# Designing a nanobody against ribonuclease P protein component

The target is the ribonuclease P protein component from Bacteroidales: MADARPHSLPKSERLCSRKALQRLFTGSRRSVSVFPIRAVFAGSEKPGIRILVSVGKRHFKRAVRRNRVKRQLREAYRLNKQILRDWEGGLDIAFLWNTAEILPTRAVMLKMQHLLHRIHESASPAK

The starting nanobody, numbered sequentially rather than by an antibody scheme: QVQLQESGGGLEQPGGSLRLSCATSGVIFSLYDVGWYRQAPGKQRELVATFSSNGFIEYADFVEGRFTISRDNAKNTVYLQMNGLRPEDTAVYYCHASRPNWERLELESYWGQGTQVTVSS

Modelled complex:
């Protein structure tokens, strides 16, 4: 319990390995979408779940706006990641924003909940 | 220089069928995830179907087996066969092509201009 802030992600859940990112972005991966969020994901040898959020400059010229959306995504994931709690083995996920619009925080939360359920369904097709 | 051009929209009666097409240029089509989104007046844009470059297909729940997405890499074209049309399917339908970009760690994304589908009683 190194970080007492309730909405921050621990370092162990941050996807920053160059090999893992390259594999996720260029290799064989799976994808689900709940507009405006695209999730790309792949199994990992390392146990646990790690994420990256990305908001491209094509959508927002100002970094403040991109960082606002990134924060919304991280908060939404952290508050809903229990949907994936029974995932066996390792998982790497990138959440990629696909609109030039900033949504209300509650909308991002609902989209993330739906998206995590779809990820869960695709990895556990047996029920 | 990437271009996505939709066609095949129009007016239909409930229960009717339409086939949407989206011709692409300016990209290596086989590397892209392609799909269809729709937006009705006053509503937010929503996914209809996607067909990934890896062969995975996803449909929105409201499709309920009525629509079929396909892609023809030789013609650089993605299709949406729409059967059993309902008034609530009335919307502008947008073609979408995307690819995760390793160098920028972001989604490379392109949209068409849209084609109108109207289903009236």
């Amino acid at each position: 319990m190194a970080d007492a802030r309730p909405h921050s992600l621990p370092k162990s859940e941050r996807l920053c390995s160059r090999k893992a990112l390259q594999r996720l972005f260029t290799g064989s991966r799976r994808s689900v979408s709940v507009f405006p969020i695209r999730a790309v994901f792949a199994g990992s040898e390392k146990p646990g779940i790690r994420i990256l959020v990305s908001v491209g400059k094509r959508h927002f010229k100002r970094a403040v706006r991109r960082n606002r959306v990134k924060r919304q995504l991280r908060e939404a994931y952290r508050l809903n990641k229990q949907i994936l709690r029974d995932w066996e083995g390792g998982l790497d996920i990138a959440f990629l924003w696909n609109t030039a619009e900033i949504l209300p925080t509650r909308a991002v939360m609902l989209k993330m909940q739906h998206l995590l359920h779809r990820i869960h369904e695709s990895a556990s097709p047996a029920k | 220089q990437v271009q996505l051009q939709e066609s095949g929209g129009g007016l239909e009666q409930p229960g009717g069928s339409l086939r949407l097409s989206c011709a692409t240029s300016g990209v290596i089509f086989s590397l892209y995830d392609v799909g269809w989104y729709r937006q009705a007046p006053g509503k937010q844009r929503e996914l209809v179907a996607t067909f990934s470059s890896n062969g995975f297909i996803e449909y929105a729940d409201f499709v309920e087996g009525r629509f079929t997405i396909s892609r023809d890499n030789a013609k650089n074209t993605v299709y949406l066969q729409m059967n059993g049309l309902r008034p609530e399917d009335t919307a502008v339908y947008y073609c979408h092509a995307s690819r995760p970009n390793w160098e920028r760690l972001e989604l490379e994304s392109y949209w068409g201009q849209g084609t109108q589908v109207t289903v009236s009683s």

All structures here are computer predictions, and every outcome is calculated from the modelled interface rather than measured.

## 1. What does S52→H do in the binder's CDR2?

S52→H scores above the starting design and becomes the running best. The serine has no steady contact with the target, while histidine rests against S31 on a target strand. The larger side chain probably bridges a gap that serine leaves open.

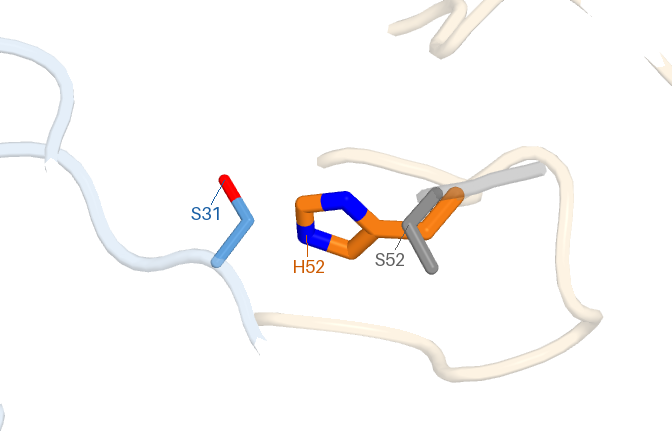
S52→H beside target S31, with the old side chain in gray, the new one in orange and target residues in blue. Each close-up shows one of several predicted models, with close polar atoms joined by dashes; only those that persist from model to model count as bonds in the text.

## 2. How does S109→N fare in CDR3?

S109→N is a large predicted loss. The serine hydrogen-bonds to target N98 and, through its backbone, to target R58. Asparagine may be too bulky here, but the variant cannot be placed reliably on the target, so the cause is uncertain.

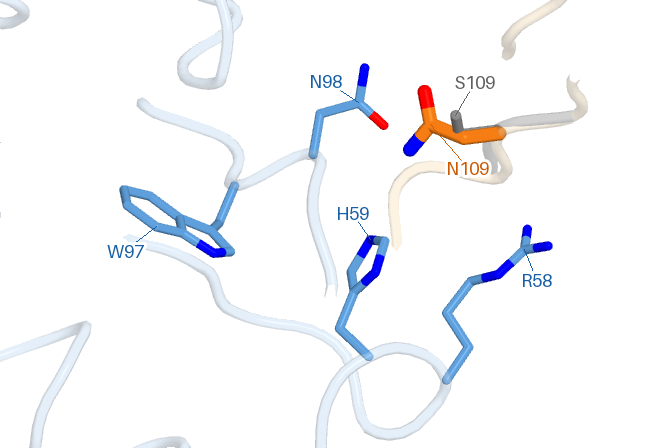
S109→N laid onto the earlier design's pose, near target R58, H59, W97 and N98.

## 3. What about E103→P in the same loop?

E103→P is computed to be favorable and is carried forward. Neither residue makes steady contact with the target, but nearby binder L105 gains hydrophobic contacts with target L21 and L52. Proline restricts the backbone and may hold CDR3 in a shape that seats this leucine better.

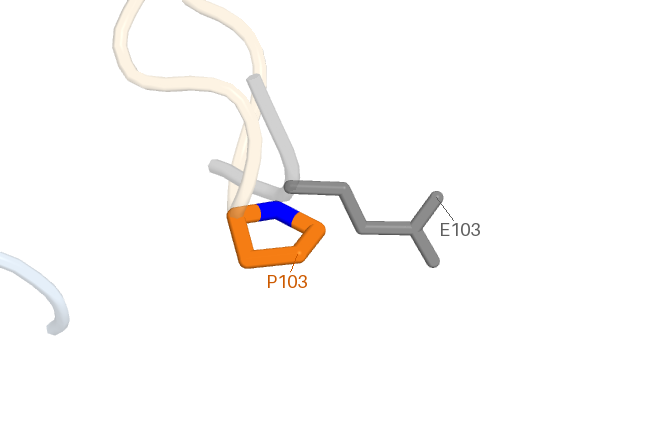
E103→P, with no target residue close enough to draw.

## 4. What happens with E58→P in CDR2?

E58→P scores below the running best. The glutamate lies against target V32, hydrogen-bonds to the backbone of target S33 and forms a salt bridge with target R118. Proline keeps none of this, which likely explains the loss. Backbone hydrogen bonds from binder Y59 to target R118 and binder S109 to target R58 also disappear.

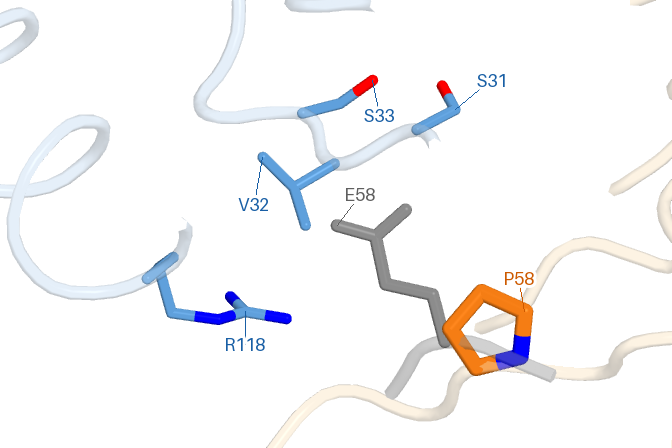
E58→P with target S31, V32, S33 and R118.

## 5. How does H52→Y + Y59→N + E106→Y compare?

H52→Y + Y59→N + E106→Y brings a predicted gain and becomes the running best. Binder Y52 keeps the contact with target S31, reaches target R38, and hydrogen-bonds to both the side chain and backbone of target S33.

Binder N59 preserves a backbone hydrogen bond to target R118. In CDR3, E106 sits against target G56, whereas Y106 only grazes that area, and binder P100 gains contact with target L96. The contacts suggest Y52 as the main contributor, though this variant cannot separate the substitutions.

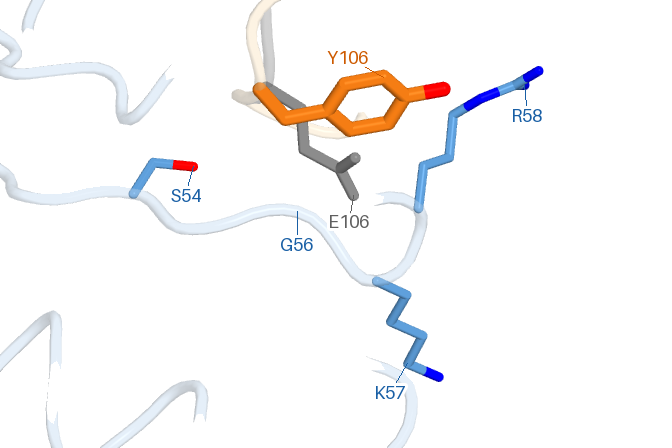
E106→Y with target S54, G56, K57 and R58.

## 6. Does N59→V make a difference?

N59→V scores level with the running best, so asparagine stays. Valine only brushes target R118, and the backbone hydrogen bond to it is gone. That bond from CDR2 appears to contribute little.

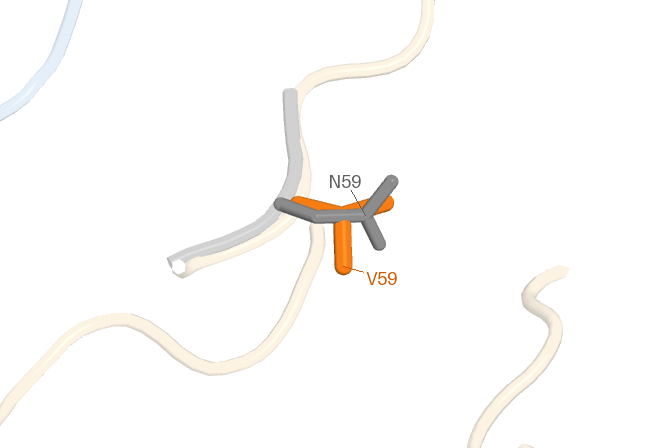
N59→V, with no target residue near enough to show.

## 7. Where does E58→S land?

E58→S lands far below the running best. Short, neutral serine hardly reaches target R118, losing the salt bridge along with the contacts to target V32 and S33. Binder Y52 gains a hydrogen bond to the backbone of target S31, but loses touch with target R38 and the S33 side chain. The glutamate may therefore also help position the tyrosine.

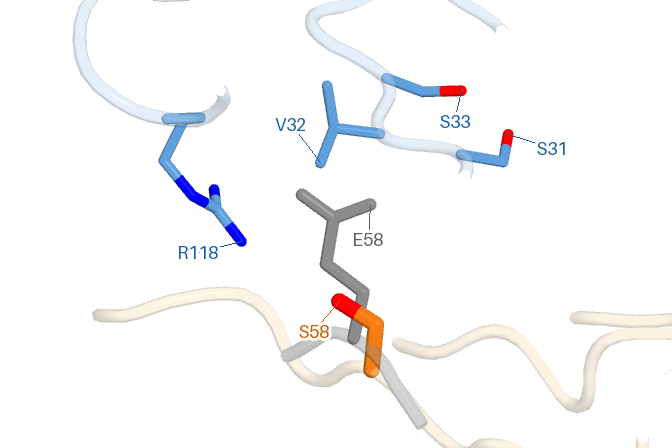
E58→S beside target S31, V32, S33 and R118.

## 8. What comes of Y52→A + P100→L + S109→P?

Y52→A + P100→L + S109→P is computed to be strongly unfavorable. Alanine gives up the tyrosine's hold on target S31, S33 and R38. Binder L100 stays against target F25 and R29 but trades L96 for V40. Binder P109 meets target H59 and loses the hydrogen bond to target N98.

Binder D61 also ends up near target E121, a like charge. Any of these changes could contribute.

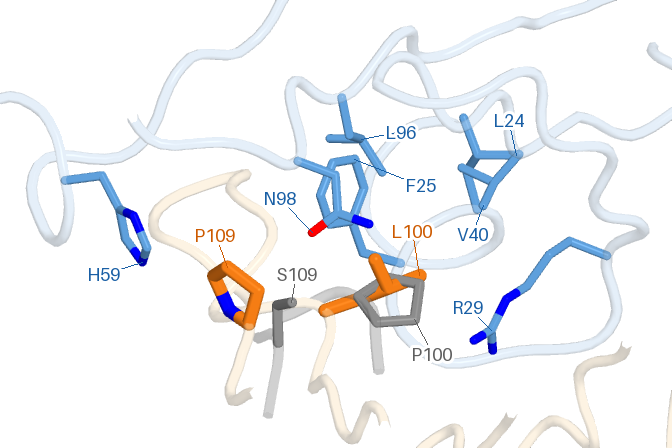
P100→L + S109→P among target F25, R29, V40, H59, L96 and N98.

## 9. What does Y52→L do on its own?

A large predicted loss follows from Y52→L. Leucine still touches target S31, but loses the contact with target R38 and has no hydroxyl to bond with target S33. Binder E58 also fits less closely against target R118. This single substitution suggests that tyrosine's reach and hydrogen bonding matter more here than hydrophobic bulk alone.

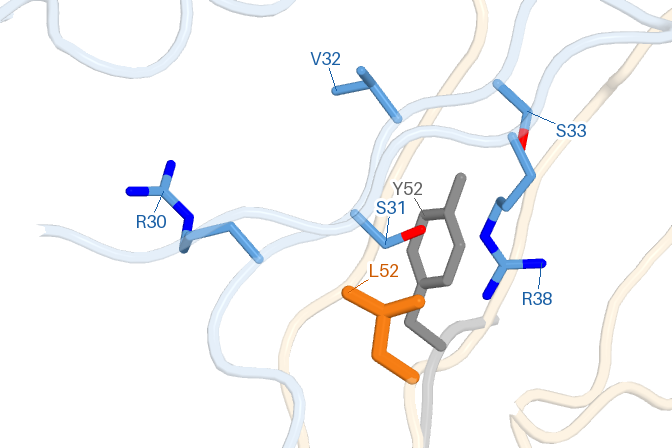
Y52→L with target R30, S31, V32, S33 and R38.

## 10. How does F56→Y play out in CDR2?

F56→Y leaves the prediction essentially unchanged and is not kept. Tyrosine leans against target R30, where phenylalanine has no steady contact. An extra contact does not necessarily bring a predicted gain.

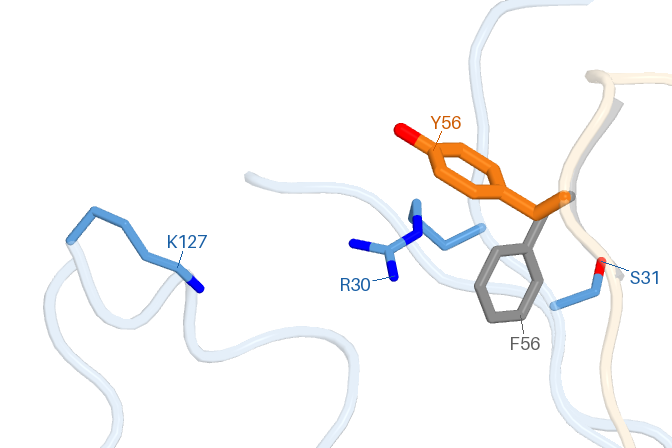
F56→Y near target R30, S31 and K127.

## 11. What is the effect of E58→I?

E58→I scores far below the running best. Isoleucine has no charge to pair with target R118 and finds no lasting contact. Binder N59 loses its bond to that arginine too, and binder Y52 lets go of target R38 and the S33 side chain. A new contact between binder Y110 and target R58 evidently does not compensate.

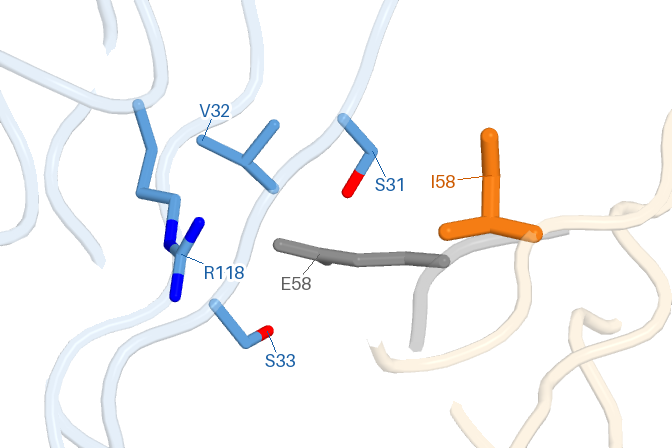
E58→I with target S31, V32, S33 and R118.

## 12. What do L31→I + P100→L + W102→Y do together?

L31→I + P100→L + W102→Y is computed to be about neutral, and the running best stands. Binder position 31, in CDR1, has no steady contact either way. Binder L100 again swaps target L96 for V40, and binder L107 loses target R38.

The smaller ring of binder Y102 retains target Q22, F25 and T26 but gives up R18 and L21. This helix seems to tolerate some variation in the residues covering it, although opposing effects could be cancelling.

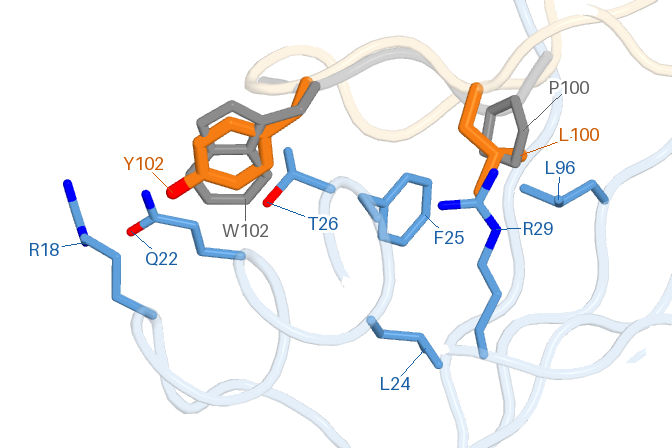
W102→Y + P100→L with target R18, Q22, F25, T26, R29 and L96.

## 13. How does E58→P fare with binder Y52 in place?

This time E58→P is a large predicted loss. Proline again drops the contacts with target V32, S33 and R118. That arginine also loses its hydrogen bond to binder N59 and its salt bridge with binder D61, suggesting that E58 supports a wider polar network.

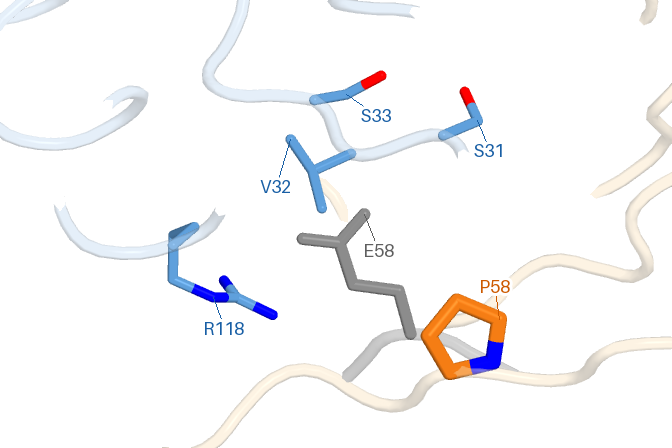
E58→P beside target S31, V32, S33 and R118.

## 14. What follows from P100→L + L105→H + L107→Q in CDR3?

P100→L + L105→H + L107→Q is computed to be highly unfavorable. Binder L100 exchanges target L96 for R38 and V40. Binder H105 keeps the leucine's contacts, but puts a polar ring against hydrophobic target L21, F25 and L52. Binder Q107 gives up nonpolar contact with target R38 and L96 while hydrogen-bonding to R38, R58 and N98.

Elsewhere, bonds from binder H96 to target N98 and binder S98 to target R38 vanish, and binder D61 trades its salt bridge with target R118 for a hydrogen bond to target H114. Burying polar groups and displacing existing bonds may both be costly, but no single substitution can be blamed.

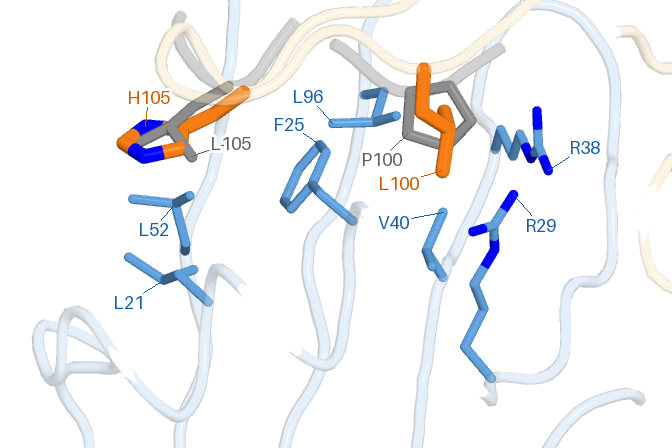
L105→H + P100→L among target L21, F25, R29, R38, V40, L52 and L96.

## 15. What does S98→G change?

S98→G scores far below the running best. Glycine removes the hydroxyl that bonds to target R38 and may loosen CDR3. Both explanations are tentative, because the prediction yields no dependable arrangement of the complex.

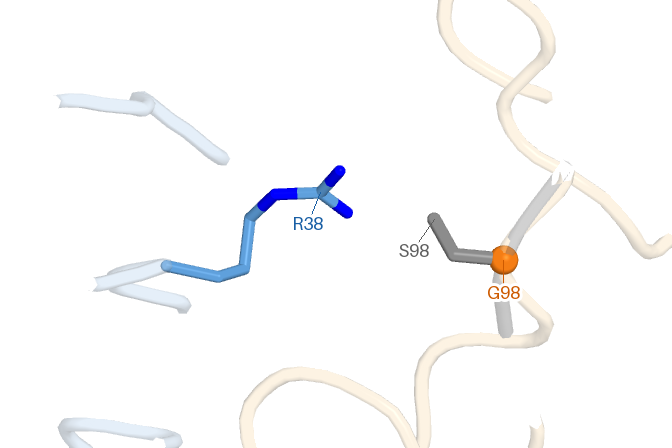
S98→G laid onto the earlier design's pose, beside target R38.

## What this target wants from a binder

The best design overall is variant 5, which scores far above the start and carries S52→Y + Y59→N + E103→P + E106→Y: QVQLQESGGGLEQPGGSLRLSCATSGVIFSLYDVGWYRQAPGKQRELVATFYSNGFIENADFVEGRFTISRDNAKNTVYLQMNGLRPEDTAVYYCHASRPNWPRLYLESYWGQGTQVTVSS

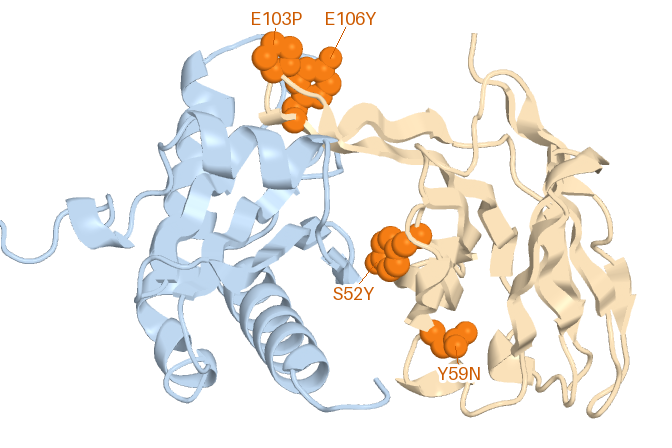
The final complex, with the target in pale blue, the binder in pale orange and side chains that differ from the start as orange spheres.

In CDR2, the predictions favor tyrosine at 52, spanning target S31, S33 and R38, and glutamate at 58, linking the target's S33 backbone to R118. Binder positions 56 and 59 tolerate the single substitutions tried.

In CDR3, they favor hydrophobic side chains at 100, 105 and 107 and an aromatic ring at 102, together covering target L21, F25, L52 and L96. Proline at 103 appears to help indirectly. Serines at 98 and 109 supply small polar partners for target R38 and N98, respectively.

The modelled interface also includes untested positions: binder D33 pairs with target R38, and framework residues Y37, R45 and W111 gather around target F35.

The predictions argue against replacing binder E58 with a neutral residue, trading Y52 for an aliphatic one or altering S98 or S109. More tentatively, they disfavor polar replacements for the binder's leucines at 105 and 107, even when these add hydrogen bonds.